# Fitting a minibinder to a truncated hemoglobin

This site asks a binder to cover greasy side chains while accommodating the charges around them. On the target, a group 1 truncated hemoglobin from Pseudomonadota, a helical face mixes hydrophobic, polar and charged groups, and a nearby N-terminal loop sets phenylalanines among basic residues. All structures and outcomes here are computed, and none comes from an assay.

Target: MKQFKFRPAALAMISGMVLACSAVNAHAGYYEEFGQKQGIANIIDDFVGVVAADNRINSYFAHANIPALKAALTNQVCEALGGPCKYTGPAMGPLHHSMGVTQAAFNALTEDLIIAMDQHHVSVPAQNHLIKILAPMSKDIITK

Starting binder, 90 residues: MKSLKEFLEEILDEDDPDDYNPLFYVILKKLYRAVEDGDFDPNDREDIEEFLDYFRYRMRGLGADDPELRREFREVYNRLKKYFEEYLSQ

Mutations are always in the binder. Each candidate is made from, and compared with, the baseline, meaning the best design so far.

Candidate 1. Does predicted binding get worse or better with R58K? Result: Much worse, most likely. R58, in binder helix 3, forms a salt bridge with target D118 and hydrogen bonds with target Q127 and N128, the last involving backbone. The variant has no reliable pose. Lysine keeps the charge, but probably lacks the reach and multiple hydrogen-bond donors this network needs.

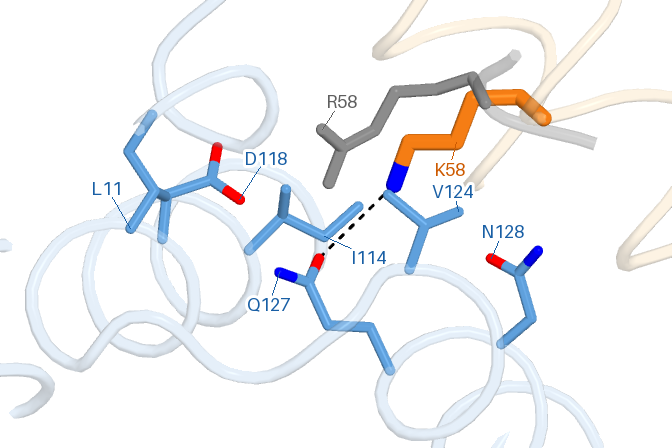
R58K beside target D118, Q127 and N128, with the old side chain gray, the new one orange and target residues blue. Dashes in these pictures mark polar contacts in a single prediction; the text follows the consensus of the predictions, so the two can differ.

Candidate 2. How does predicted binding shift, if at all, with F40Y? Result: It shifts downward. F40, in a binder loop, rests against target F6, and the tyrosine variant cannot be placed with confidence. The added hydroxyl may be hard to accommodate in a nonpolar contact.

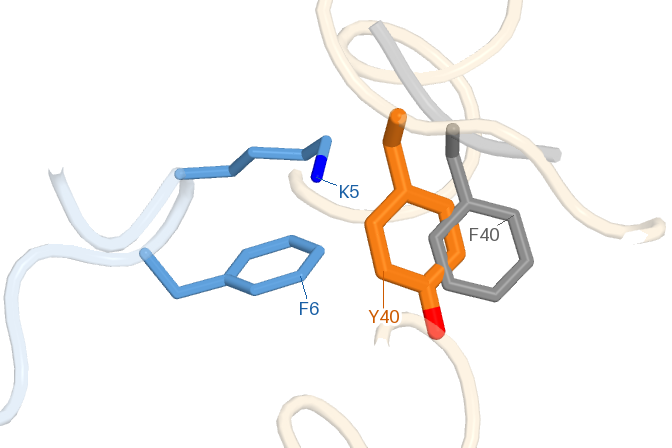
F40Y laid onto the earlier pose, near target K5 and F6.

Candidate 3. Would R60H be expected to bind more weakly or more strongly than the baseline? Result: More weakly, most likely. Binder loop residue R60 has a backbone hydrogen bond with target N128. Histidine could in principle keep it, yet the complex becomes uncertain, so that contact does not explain the loss.

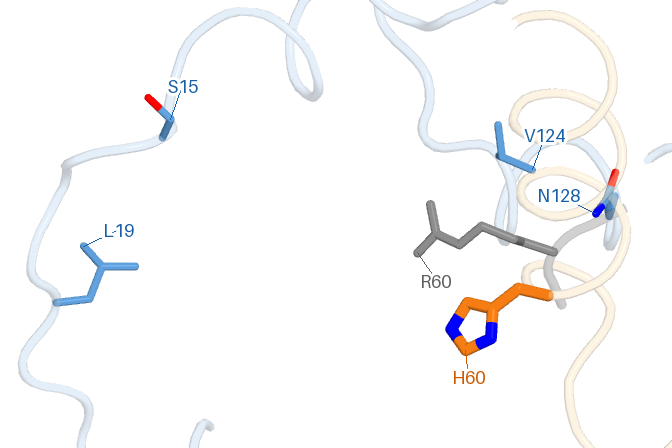
R60H near target V124 and N128.

Candidate 4. Does K30F weaken or strengthen the modelled association? Result: It weakens it. K30, in binder helix 2, lies against target F6. A second aromatic ring sounds like a natural partner, but no dependable pose emerges. This position may prefer a flexible chain with a polar tip.

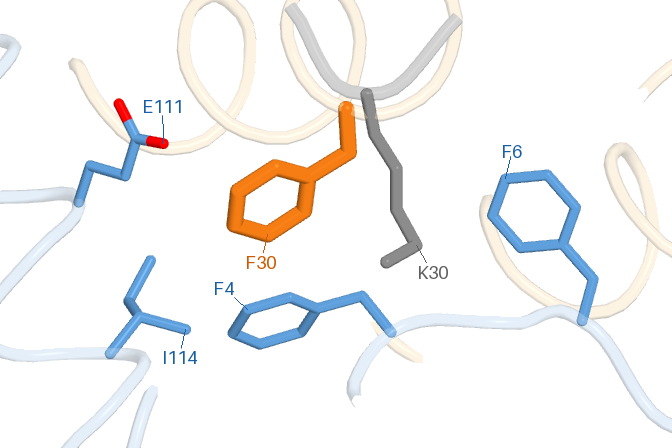
K30F among target F4, F6, E111 and I114.

Candidate 5. Is F51M+R58I predicted to be affinity-enhancing, affinity-reducing or affinity-neutral? Result: Strongly affinity-reducing. F51, in binder helix 3, normally meets target F6, and the variant has no trustworthy placement. Methionine gives up the ring, and isoleucine cannot make R58's salt bridge with target D118. Candidate 1 suggests that losing arginine could suffice, so the effect of F51M is unknown.

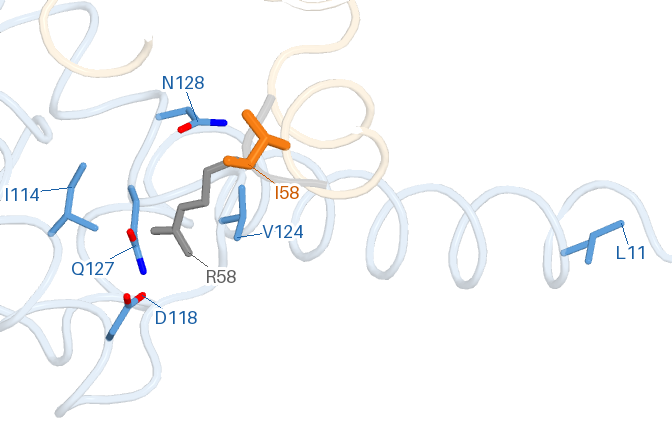
R58I near target I114, D118, Q127 and N128.

Candidate 6. Is Y25H+R33K+F51A a stronger or weaker predicted binder than the baseline? Result: Far weaker. In binder helix 2, Y25 touches target N107, while R33 pairs with target E111 despite the like charge of target R56 nearby. Both side chains get shorter, and F51A removes a ring from beside target F6. The pose is unresolved, and no single mutation can be blamed.

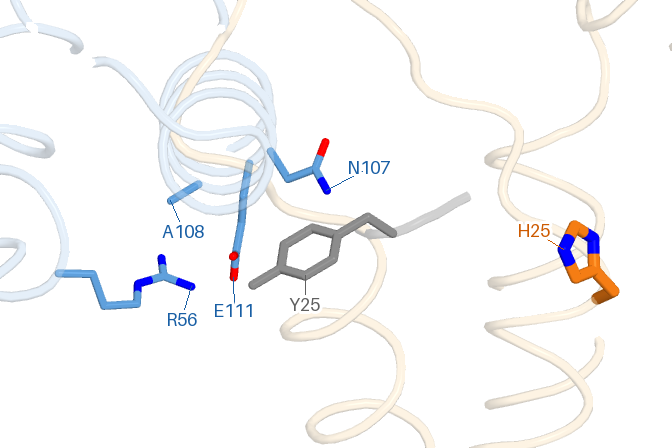
Y25H laid onto the earlier pose, near target R56, N107 and E111.

Candidate 7. Is binding expected to get worse or better with D19P? Result: Better, most likely. D19, early in binder helix 2, has no lasting target contact, whereas proline rests on target Q103. Binder Y57 also gains target R7, while binder P22 loses target A135. Proline often suits the start of a helix and may steady this one. D19P joins the baseline.

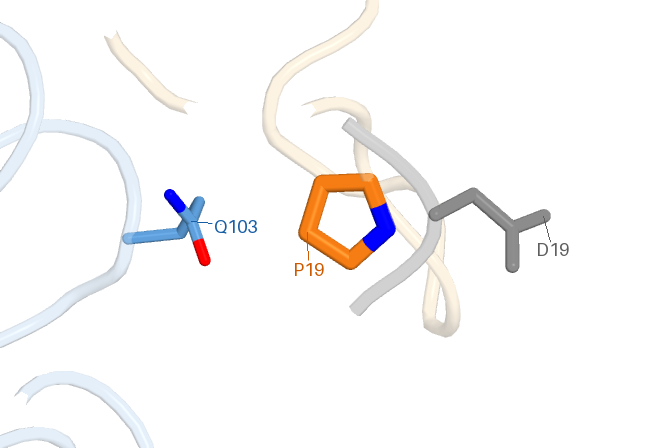
D19P beside target Q103, with the old binder laid onto the new pose.

Candidate 8. Which way, if either, does K30L+A34I+F51L move predicted binding? Result: Sharply downward. All three original binder residues contact target F6, and the variant yields no credible complex. The replacements are all hydrophobic, so greasiness alone is not enough. Their branched shapes may fit the ring poorly, though their effects cannot be separated.

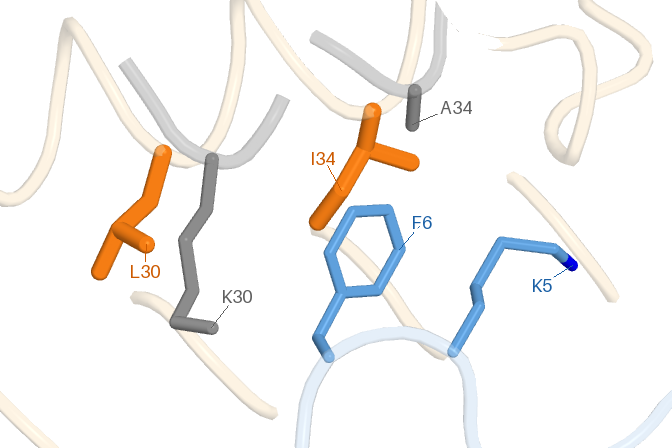
K30L and A34I laid onto the earlier pose, near target K5 and F6.

Candidate 9. Would N21L+Y25H bind more weakly or more strongly in the model? Result: Much more weakly, most likely. N21, in binder helix 2, only grazes target A135, and binder Y25 leans on target N107. No firm pose is found for the variant. Y25H now appears in two large losses, but never alone, so it remains only a suspect.

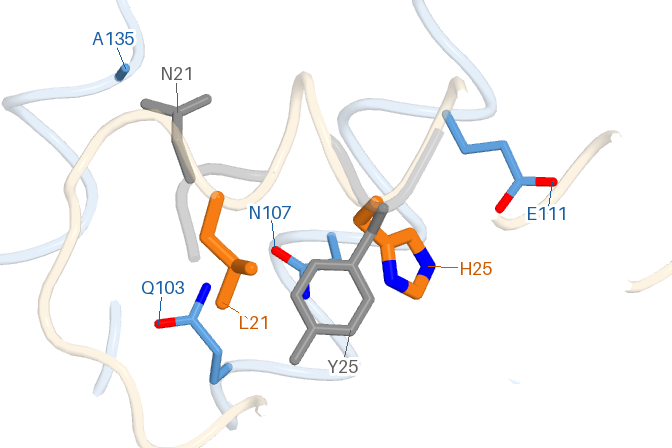
N21L and Y25H near target Q103, N107, E111 and A135.

Candidate 10. Does L23R weaken or strengthen the predicted association? Result: It greatly weakens it. L23, in binder helix 2, just brushes target I114, N128 and I131, and the arginine variant has no convincing pose. A plausible cause is a long, charged side chain forced into a largely nonpolar space. Even a lightly touching residue can have little freedom to change.

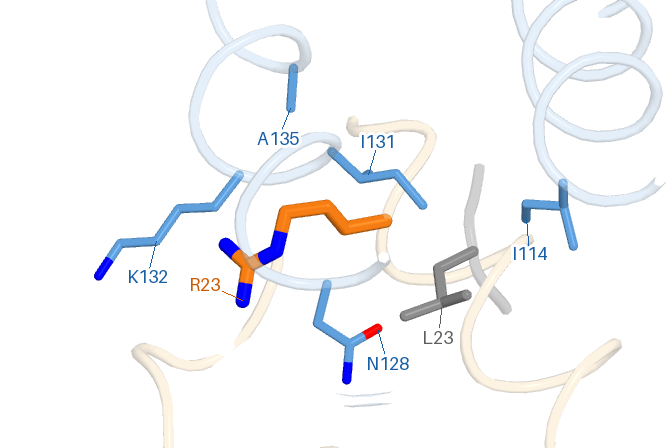
L23R among target I114, N128, I131 and K132.

Candidate 11. Is E14Y+L62R+G63A affinity-enhancing, affinity-reducing or affinity-neutral, as computed? Result: Heavily affinity-reducing. All three sit in binder loops: E14 touches target A104 and hydrogen-bonds to target N107, L62 lies on target N128, and G63 has no regular partner. The variant's placement is uncertain. Losing the carboxylate, adding a positive charge or stiffening a loop could each contribute.

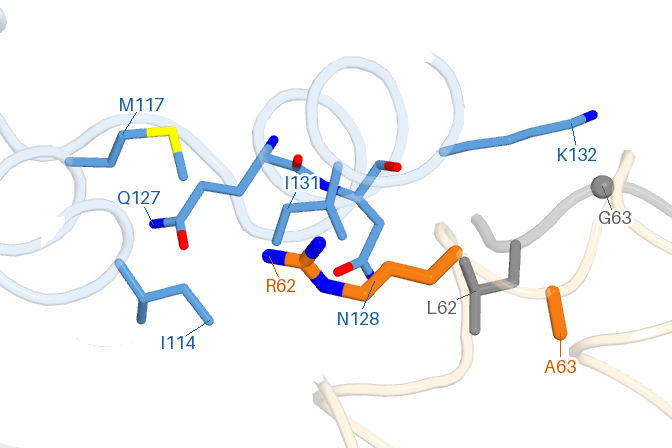
L62R and G63A laid onto the earlier pose, near target Q127, N128, I131 and K132.

Candidate 12. Is L31F+R60K predicted to be a stronger or weaker binder? Result: Far weaker. L31, in binder helix 2, contacts target F6, while binder R60 now rests on target P125 besides bonding to target N128. The variant cannot be positioned reliably. The larger ring may crowd its neighbours, but lysine's share of the loss is unknown.

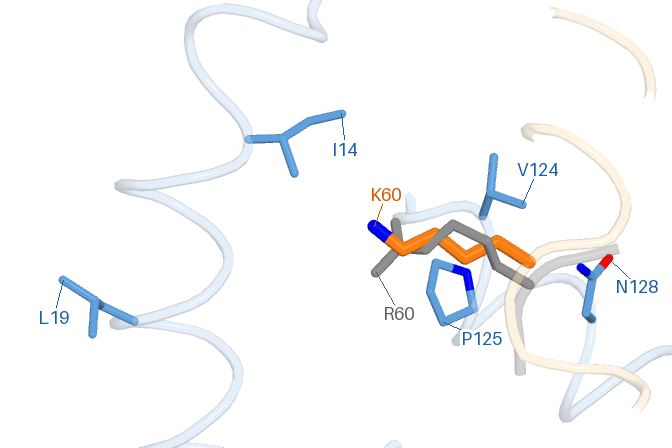
R60K near target V124, P125 and N128.

Candidate 13. Does modelled binding get worse or better with R60Q? Result: Better, most likely. Glutamine keeps both the packing against target P125 and the backbone hydrogen bond with target N128, so the contacts do not explain the gain. A neutral, flexible side chain may suit this spot better than arginine, lysine or a histidine ring. R60Q is carried forward.

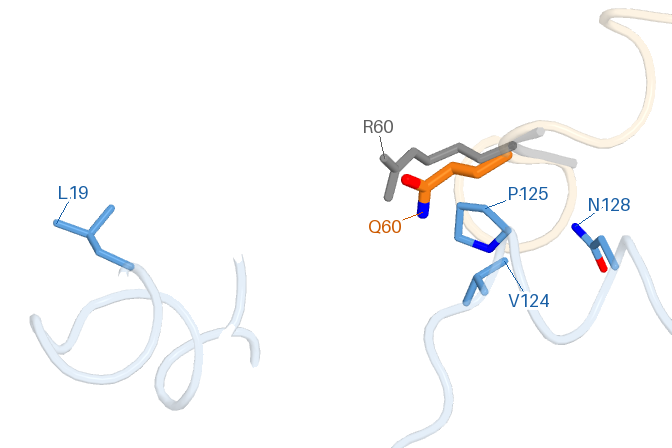
R60Q near target V124, P125 and N128.

Candidate 14. How does P22V shift expected binding, if at all? Result: It stays about level. In binder helix 2, valine keeps proline's contacts with target F106 and T110 and adds target N107. Binder P19 trades target Q103 for A135 and P136, binder Y20 gains target K132, and binder E14 loses its hydrogen bond to target N107. The gains and losses seem to cancel, and the baseline stands.

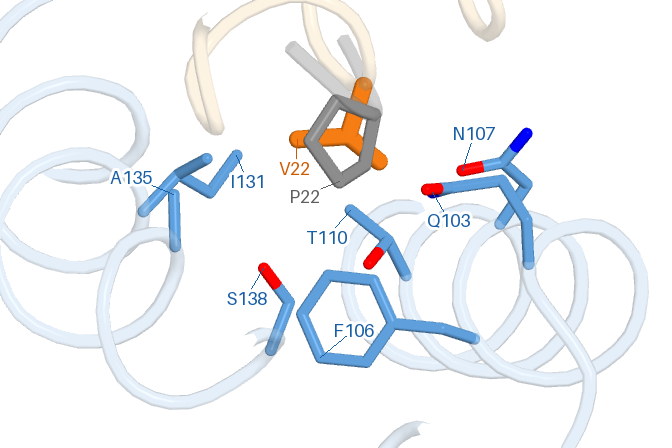
P22V near target F106, N107 and T110.

Candidate 15. Would P22V+Y25K+L62V be expected to bind more weakly or more strongly? Result: More strongly, most likely. Binder V22 again covers target F106, N107 and T110, binder K25 only skims target N107 where tyrosine rested on it, and binder V62 keeps target N128. Binder P19 moves from target Q103 to A135, P136 and K139, while binder E14 releases target A104 and N107. Since P22V alone is neutral, the gain probably needs one or both of the others. All three enter the baseline.

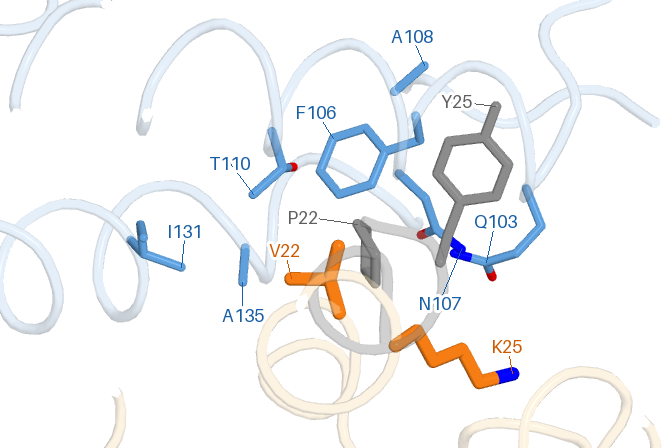
P22V and Y25K near target F106, N107 and T110.

Candidate 16. Does K29D+K30Q weaken or strengthen the computed association? Result: It strengthens it. In binder helix 2, position 29 goes from no steady contact to a light touch on target N107. Position 30 leaves target F6 to pack against and hydrogen-bond with target E111. Binder L23 gains target I131 and binder V26 gains target N107, while binder D39, D47 and E50 lose polar links to target K5. The new hydrogen bond may help, and phenylalanine or leucine could not supply it, but neither mutation is tested alone. Both are kept.

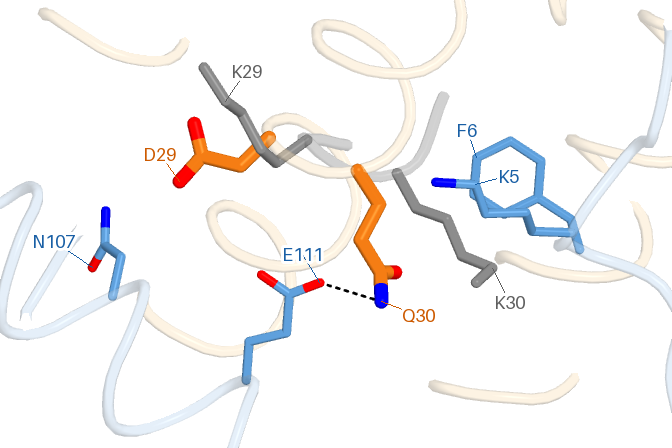
K29D and K30Q near target K5, F6, N107 and E111.

Candidate 17. Is D16F+Y20D+Q60R predicted to be affinity-enhancing, affinity-reducing or affinity-neutral? Result: Strongly affinity-reducing. Binder loop position 16 has no steady contact before or after. In binder helix 2, Y20 covers target K132, A135 and P136, whereas aspartate scarcely reaches the last two. Binder Q60's contacts with target V124, P125 and N128 vanish with arginine. The pose shifts, binder P19 leaves target A135 and P136, and binder Q30 loses its hydrogen bond to target E111. Removing the ring and reversing a favorable mutation may both contribute. The baseline is unchanged.

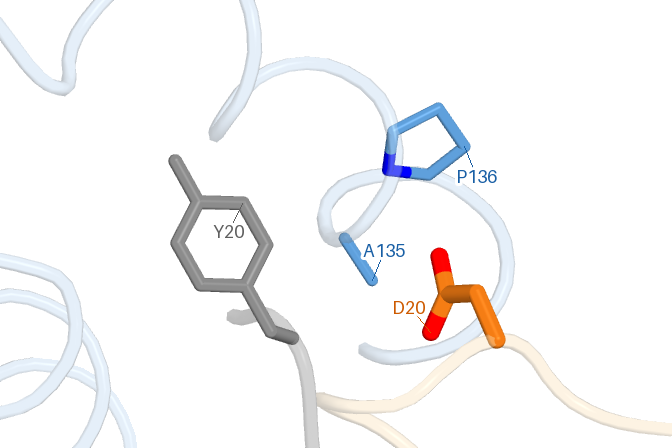
Y20D near target A135 and P136, with the old binder laid onto the new pose.

The best design overall is candidate 16, carrying D19P+P22V+Y25K+K29D+K30Q+R60Q+L62V. It has a confidently modelled interface and is predicted to bind far better than the starting binder.

Final binder: MKSLKEFLEEILDEDDPDPYNVLFKVILDQLYRAVEDGDFDPNDREDIEEFLDYFRYRMQGVGADDPELRREFREVYNRLKKYFEEYLSQ

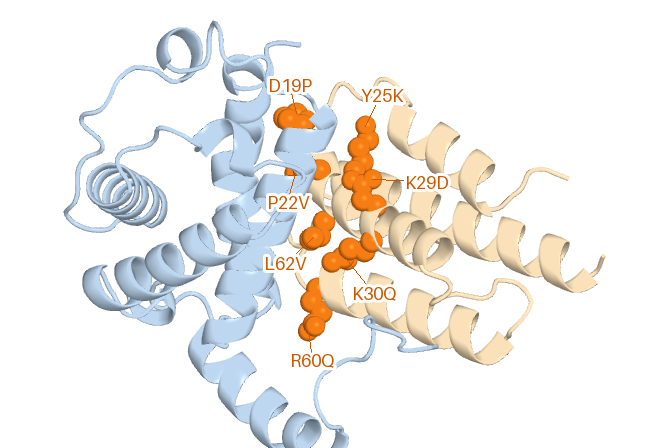
The whole final complex, with the target pale blue, the binder pale orange and side chains that differ from the start as orange spheres.

What does this target want from a binder? The predictions favor arginine at binder position 58, facing target D118, Q127 and N128, where even lysine costs a great deal. Beside it, they favor glutamine at 60 against target V124 and P125, and an aliphatic residue at 62 against target N128. Along binder helix 2, the preferred model has P19 and Y20 over target A135 and P136, compact nonpolar V22 and V26 around target T110, and L23 on target I131. Binder Q30 and R33 give target E111 its polar partners.

At the target's N-terminal loop, the predictions favor retaining binder A34, F51 and Y54 around target F6, though none is mutated alone. Acidic binder residues D47, E50 and D65 pair with target K2, R7 and K132 respectively.

The single mutations argue against arginine at binder position 23, phenylalanine at 30, tyrosine at 40, lysine at 58 and histidine at 60. Combinations that reshape the cluster around target F6 or remove binder Y20 also fare poorly in the predictions, with less certainty about which mutation is responsible.